# Designing a minibinder for a Chloroflexota monooxygenase

Target, a monooxygenase from Chloroflexota: MKLVNVATNPVVPTPDHTGASAQEIAGPLAGAKTCIVKLGVFEPGGKSIFHIHPRSEQILYVLEGELTFMDGQRNKFTAKPGQALFVPIGEEHAAFNLGSEKAVYVAVTAPPE

Starting binder: GYDARLRDLYFRARIRFLGRELRAFRQEYRRAERRFKSPDERRRYERVERHYERQYRFYRRQYRQFRRSPAFQRWRREERAAQQ

The predicted pose of the binder on its target:
Amino acid sequence: MKLVNVATNPVVPTPDHTGASAQEIAGPLAGAKTCIVKLGVFEPGGKSIFHIHPRSEQILYVLEGELTFMDGQRNKFTAKPGQALFVPIGEEHAAFNLGSEKAVYVAVTAPPE
Amino acid sequence: GYDARLRDLYFRARIRFLGRELRAFRQEYRRAERRFKSPDERRRYERVERHYERQYRFYRRQYRQFRRSPAFQRWRREERAAQQ
């Protein structure tokens, strides 16, 4: 087993996003094979494009701030600290930080994408 | 924080992974293409391919920018000095 020090892992911009970045919790540096786990940050006004994960489920668990999600039918869901959004394989979505504070979250993607 | 060595390892791993996934998907697409019954099936496969291509190109751009950075250049100089 490995103790991962997330704080010393590189901060990398999130693809298909503006104002969003993440550090690995479990992924290539840890040698994870069946999932990727990241500690993510959305700055105020941060957002993604509408996109899908064609082979993976995604879970986003909010630690600080709030994240607003839209599905392909443009329904809105706002996750607060202690809440999570589960995104099924192939379900279109976009995420936004509409608040004035940073949003901090744990993202799980399984299998890795 | 971050370390130039860890950043190099991370980007290289992501690029290798996405390159393999993209190639594997393209092989799957070529096999499936012969069996497409509608333009919608082809469009779905192409949408997935574009998704993987965007991810792959994104990490390649990030790595290229990193390799030109002062942090990368400093790390490489330190590595050369340590090998003497």
């Amino acid at each position: 087993m490995k103790l991962v020090n997330v704080a010393t892992n590189p901060v990398v911009p999130t693809p298909d996003h503006t104002g969003a970045s993440a550090q690995e919790i479990a992924g290539p540096l840890a040698g994870a094979k069946t999932c990727i786990v990241k500690l993510g940050v959305f700055e105020p006004g941060g957002k993604s494009i509408f996109h899908i994960h064609p082979r993976s489920e995604q879970i986003l668990y909010v630690l600080e701030g709030e994240l607003t999600f839209m599905d392909g039918q443009r329904n809105k869901f706002t996750a607060k600290p202690g809440q999570a959004l589960f995104v099924p394989i192939g379900e279109e979505h976009a995420a936004f930080n509409l608040g004035s504070e940073k949003a901090v979250y744990v993202a799980v993607t399984a299998p890795p994408e | 924080g971050y370390d130039a060595r860890l950043r190099d390892l991370y980007f290289r791993a992501r690029i290798r992974f996405l390159g393999r996934e993209l190639r594997a998907f393209r092989q799957e697409y070529r096999r499936a293409e012969r069996r497409f019954k509608s333009p919608d099936e082809r469009r779905r496969y192409e949408r997935v391919e574009r998704h993987y291509e965007r991810q792959y190109r994104f990490y390649r751009r990030q790595y290229r920018q990193f390799r030109r950075s002062p942090a990368f250049q400093r790390w490489r100089r330190e590595e050369r000095a340590a090998q003497q």

All structures and binding effects here are computed rather than measured, and may be mistaken.

## L6Y, R14L, E21D and R47F

So, this candidate versus the running best, our starting binder: it is predicted to bind far more weakly. Originally, binder Leu6 rests on target Pro10, Arg14 hydrogen-bonds to the backbone of target Glu113, and Glu21 and Arg47 form salt bridges with target Arg55 and Glu92. Leucine and phenylalanine cannot replace the arginines' polar bonds, and aspartate has less reach than glutamate. No reliable pose emerges, so we cannot single out a cause.

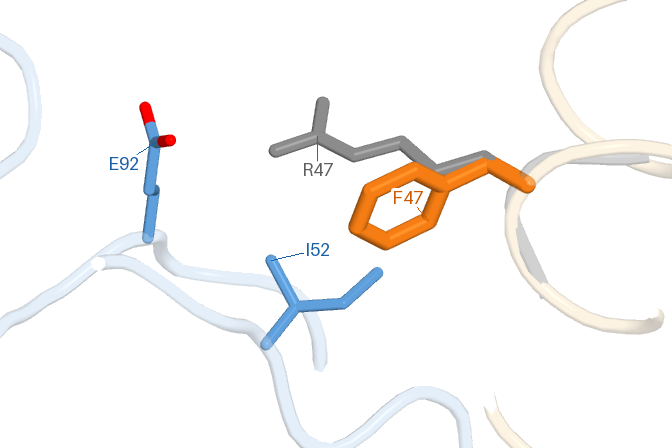
R47F overlaid on the earlier pose near target Ile52 and Glu92, with the old side chain gray, the new one orange and target residues blue. These views use one predicted model apiece and draw its polar contacts as dashes; the text follows the consensus of the predictions, so the two can differ.

## R7A, F17I, K37R and F58W

The binder bearing these changes underperforms the running best in prediction. Ala7 loses arginine's hydrogen bond to the backbone of target Val11. Ile17 only grazes target Pro112 and Glu113, where phenylalanine packed, which may be costly. Trp58 still covers target Pro13 through Pro15, and loop position 37 stays clear of the target.

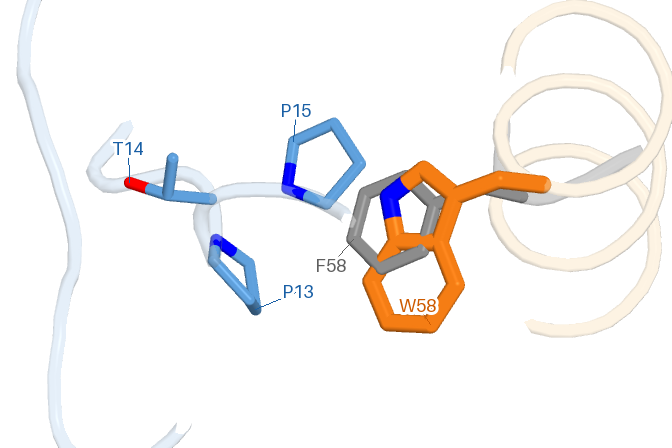
F58W beside target Pro13, Thr14 and Pro15.

## R7M, R14Y, L18A and E21L

Let's talk about this set: it hurts predicted binding. The binder adopts a different pose, with Met7 off the target, Tyr14 against target His53, Pro54 and Glu113, and Leu21 on target Pro15. Position 18 makes no lasting contact either way. The new packing apparently fails to repay the lost hydrogen bonds and salt bridge.

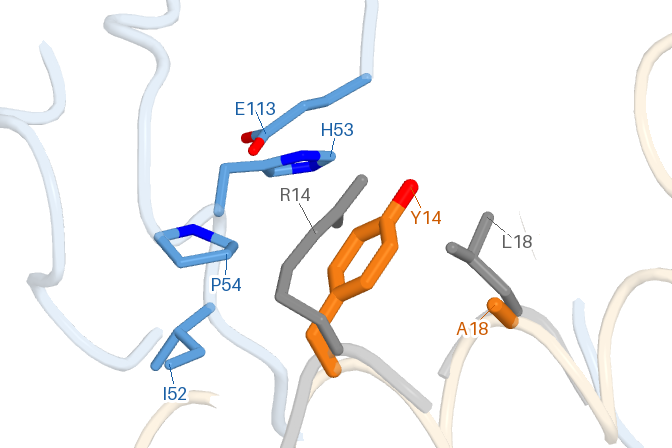
R14Y and L18A near target Ile52, His53, Pro54 and Glu113, with the old binder overlaid on the new pose.

## L18H, A24L, Q55H and Q62F

These changes, applied together, yield a tighter predicted binder. On the second helix, His55 keeps glutamine's packing on target Pro15 and its hydrogen bond to target Asp16, while Phe62 takes over on target Pro13. Flat rings often sit well against proline, a plausible source of the gain, though no change is tested alone. On the first helix, His18 brushes target Glu113 and Leu24 stays out of contact. All four carry forward.

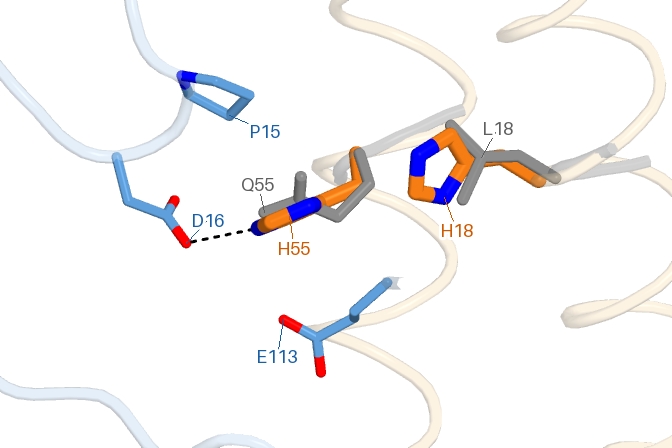
Q55H and L18H with target Pro15, Asp16 and Glu113.

## L6F and Y10M

Against the target, this form is predicted to perform far worse than the running best, and it has no dependable pose. Binder Tyr10 had spanned target Val12, Pro28 and Leu29. Flexible methionine may fill that hydrophobic patch poorly, or phenylalanine may crowd Leu6's place on target Pro10.

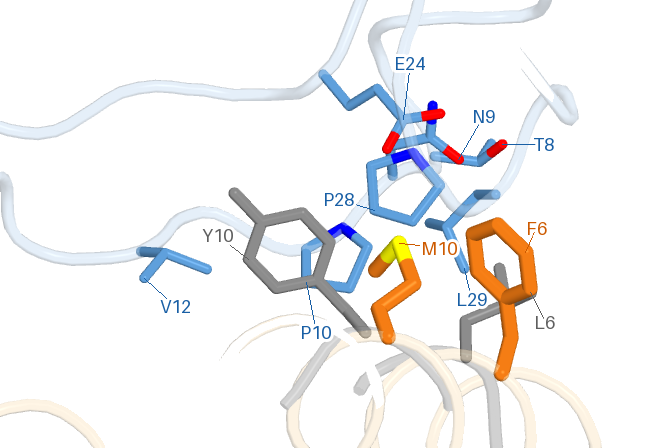
Y10M and L6F overlaid on the earlier pose near target Pro10, Val12, Pro28 and Leu29.

## H18F and R54Q

So, this variant versus the running best: their predicted binding is about the same. Gln54 gives up the salt bridge to target Asp16, and binder His55 loses its bond to that residue too. Phe18 packs more fully on target Glu113, perhaps compensating. Neither change is kept.

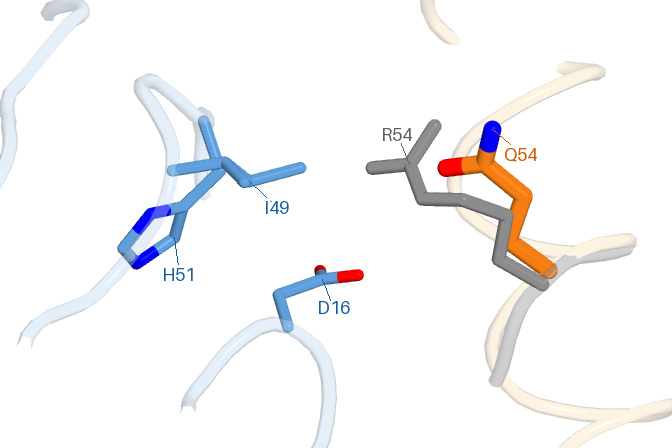
R54Q near target Asp16, Ile49 and His51.

## F17I, E21Q, Y52A and F62Y

The binder bearing these four is predicted to underperform the running best. Ile17 again makes only glancing contact, and Ala52 no longer reaches target Pro54. Gln21 trades the salt bridge with target Arg55 for a hydrogen bond to the backbone of target Pro112. Tyr62 stays on target Pro13. Lost aromatic packing and lost charge pairing are both plausible costs.

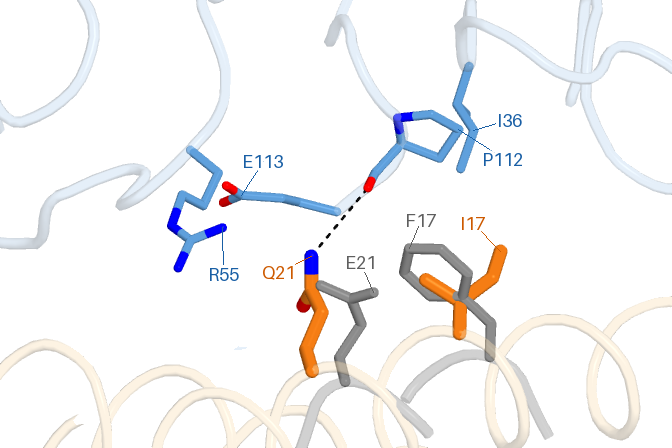
F17I and E21Q with target Ile36, Arg55, Pro112 and Glu113.

## L9Y and R14F

Let's talk about this pair: it badly hurts predicted binding, leaving no trustworthy pose. Binder Leu9 had only skimmed target Leu29. Phe14 removes a positive charge near target Lys38, which might seem helpful, but it cannot make arginine's hydrogen bond to the backbone of target Glu113. That bond may matter more than the repulsion.

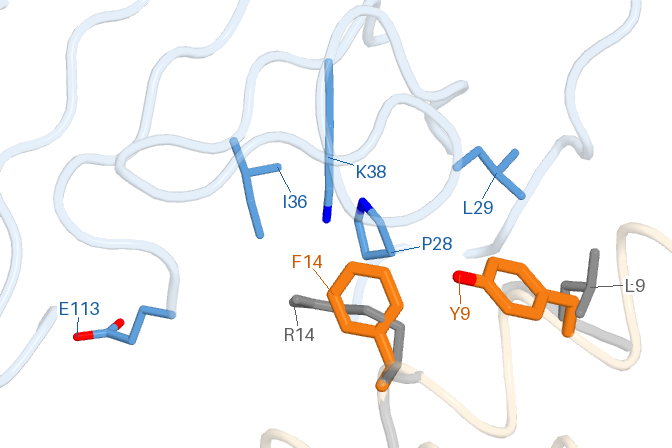
R14F and L9Y near target Leu29, Lys38 and Glu113.

## F11Y and Y52F

These changes yield a binder predicted to be equivalent to the running best. Tyr11 still lies on target Val12, and Phe52 keeps target Pro54 while also touching target Arg55. At both sites the ring seems to do the work, with the hydroxyl optional. The running best stays.

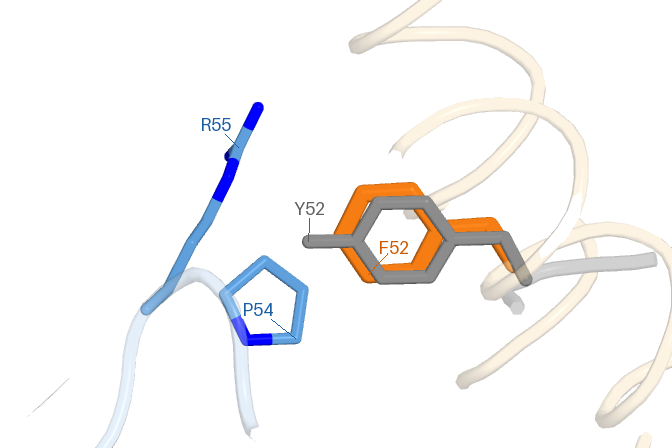
Y52F beside target Pro54 and Arg55.

## R14M and R47S

Against the target, this form performs worse than the running best in the model. Met14 settles on target Pro28 instead of bonding to target Glu113, and short Ser47 loses the salt bridge to target Glu92. Either loss could explain the decline.

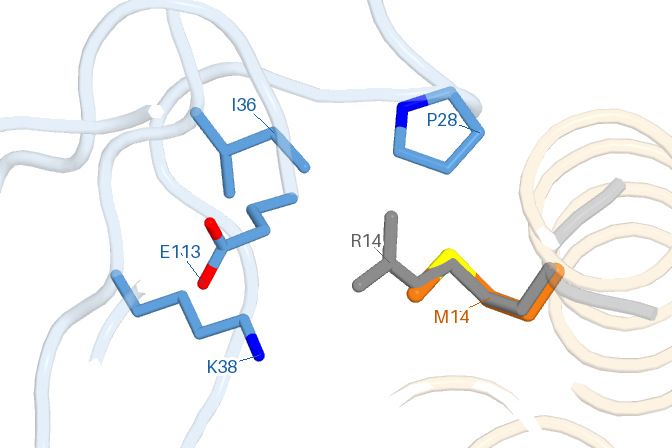
R14M with target Pro28, Ile36, Lys38 and Glu113.

## Y2P and F58H

So, this candidate versus the running best: it is predicted to bind tighter. His58 keeps a ring against target Pro13 and Pro15, gives up packing on target Thr14, and adds a hydrogen bond to the Pro13 backbone, which phenylalanine cannot offer. That is the likelier explanation, although Pro2, which makes no lasting contact, could help start the first helix. Both changes carry forward.

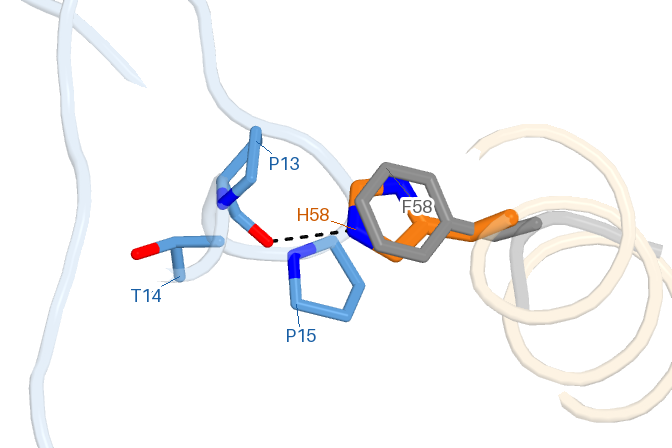
F58H beside target Pro13, Thr14 and Pro15.

## R7A, F17I, V48I and H58F

The binder bearing these changes falls far short of the running best in prediction. Phe58 and Ala7 lose the hydrogen bonds to the backbones of target Pro13 and Val11, respectively. Ile17 keeps target Glu113 but loses Pro112, while Ile48 sits on target Pro54 as valine did. The losses may add up.

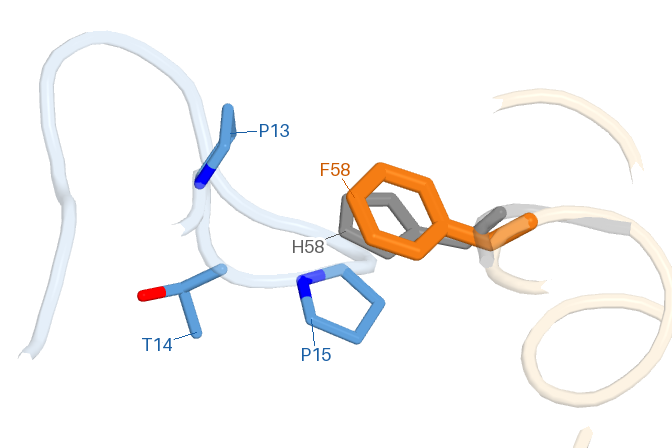
H58F beside target Pro13, Thr14 and Pro15.

## R7M, L9P, R14F and Y52W

Let's talk about this group: it sharply weakens predicted binding, and no credible pose remains. Pro9 may break the first helix, since proline lacks the backbone NH a helix needs. Met7 and Phe14 cannot make the arginines' hydrogen bonds, and Trp52 adds bulk where tyrosine met target Pro54. We cannot separate these effects.

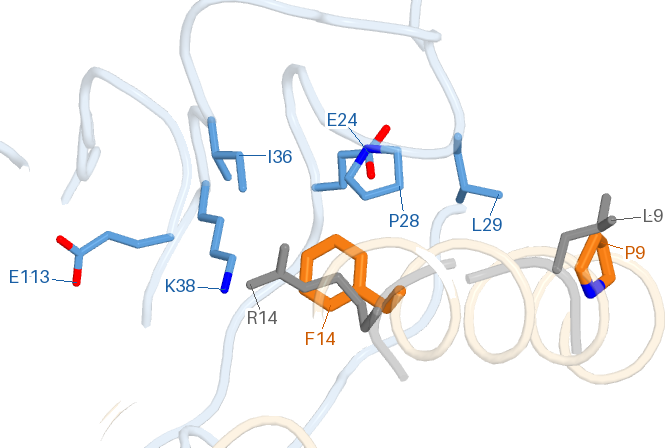
R14F and L9P near target Pro28, Leu29, Lys38 and Glu113.

## L6N and R7T

These changes yield a binder expected to match the running best. Asn6 exchanges packing on target Pro10 for hydrogen bonds to target Thr8 and Asn9 and contact with target Leu29. Thr7 keeps Pro10 but drops the bond to target Val11. This looks like an even trade, and it is not adopted.

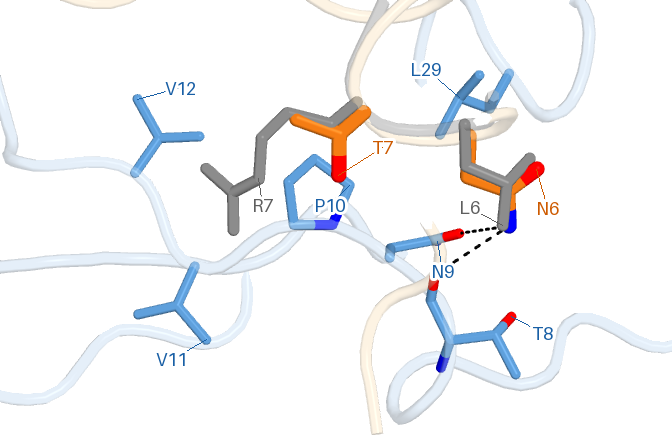
L6N and R7T with target Thr8, Asn9, Pro10, Val11 and Leu29.

## R7T and A13N

Against the target, this form is modelled on a par with the running best, which stays. Thr7 again touches target Pro10 without bonding to Val11, suggesting that bond is dispensable. Asn13 rests on target Pro28, as alanine did.

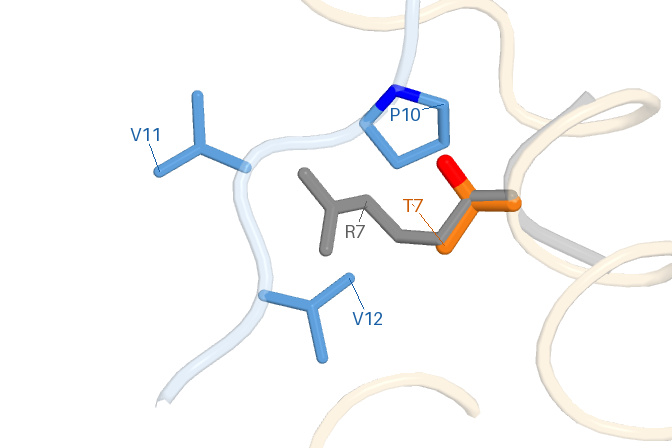
R7T beside target Pro10, Val11 and Val12.

## R7K and R54Q

So, this variant versus the running best: it is predicted to bind much more weakly. Lys7 keeps target Pro10 but loses the Val11 bond, and Gln54 loses the salt bridge to target Asp16. Each loss was tolerated in another candidate, so the contacts alone do not explain so large a drop.

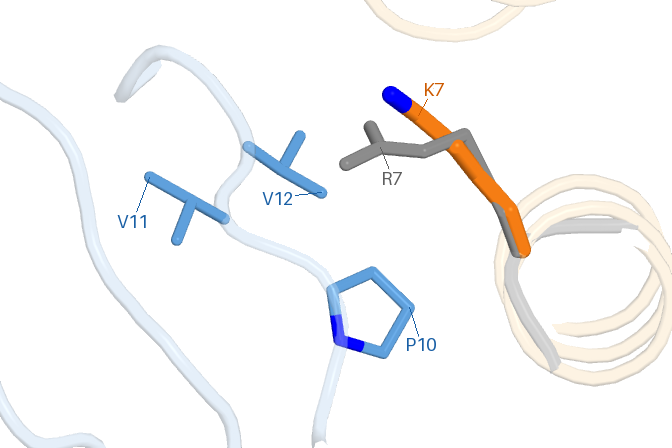
R7K beside target Pro10, Val11 and Val12.

## Y10F, A13F, H51W and R54N

The binder bearing these changes is predicted to underperform the running best by a wide margin, with no reliable pose. Binder His51 had packed on target Pro54 and bonded to target Glu113 and the Ile52 backbone. Tryptophan may not fit there, and Phe13 may crowd target Pro28. Phe10 also drops a hydroxyl, and Asn54 cannot form the salt bridge to target Asp16.

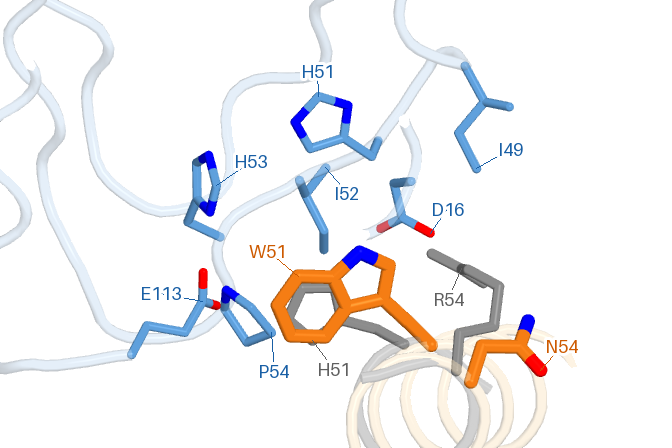
H51W and R54N overlaid on the earlier pose near target Asp16, Ile52, Pro54 and Glu113.

## R7S and H51Q

Let's talk about this pair: it leaves predicted binding about the same. Ser7 just grazes target Pro10. Gln51 loses target Pro54 and Glu113 but keeps the hydrogen bond to the backbone of target Ile52, perhaps this position's main job. Binder Arg47 also loses its salt bridge. Neither change is kept.

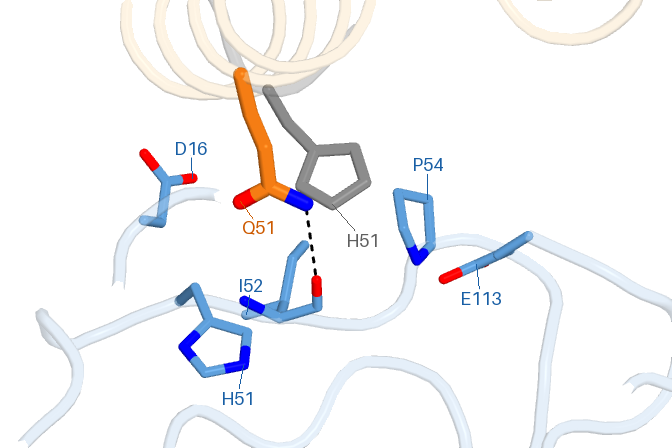
H51Q with target Asp16, His51, Ile52, Pro54 and Glu113.

## The final design

The best design overall carries Y2P, L18H, A24L, Q55H, F58H and Q62F, and is predicted to bind better than the start, with a confidently modelled interface.

Final binder: GPDARLRDLYFRARIRFHGRELRLFRQEYRRAERRFKSPDERRRYERVERHYERHYRHYRRFYRQFRRSPAFQRWRREERAAQQ

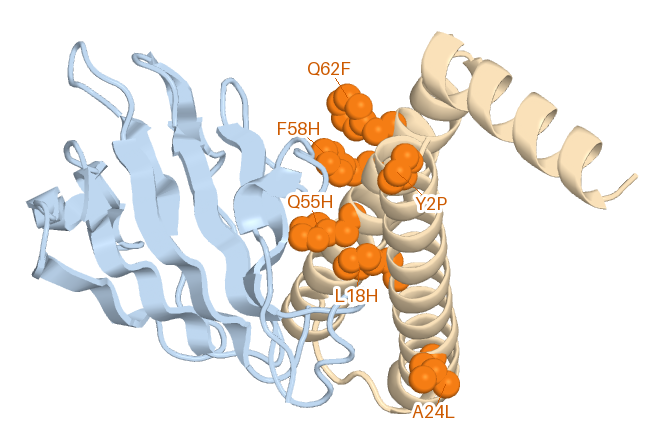
The final complex, with the target pale blue, the binder pale orange and side chains that differ from the start as orange spheres.

## What this target wants

The predictions favor rings against the target's proline-rich loops, paired with hydrogen bonds. On the binder's second helix, that means His55, His58 and Phe62 along target Pro13 to Asp16, tyrosine or phenylalanine at 52 on target Pro54, and histidine or glutamine at 51 for the backbone of target Ile52.

On the first helix, they favor Tyr10 over target Val12, Pro28 and Leu29, with Arg14 and Phe17 at the target's C-terminal end. Every candidate replacing one of these three fares worse, though always alongside other changes. Binder Glu21, Arg47 and Arg54 complement target Arg55, Glu92 and Asp16, although the latter two salt bridges can sometimes be spared. Binder position 7 accepts threonine or serine.

The predictions, all from combined changes, argue against bulky aromatics at binder positions 6, 9, 13 and 51, hydrophobic replacements for Arg14, isoleucine at 17, proline in mid-helix, and pairing Lys7 with Gln54.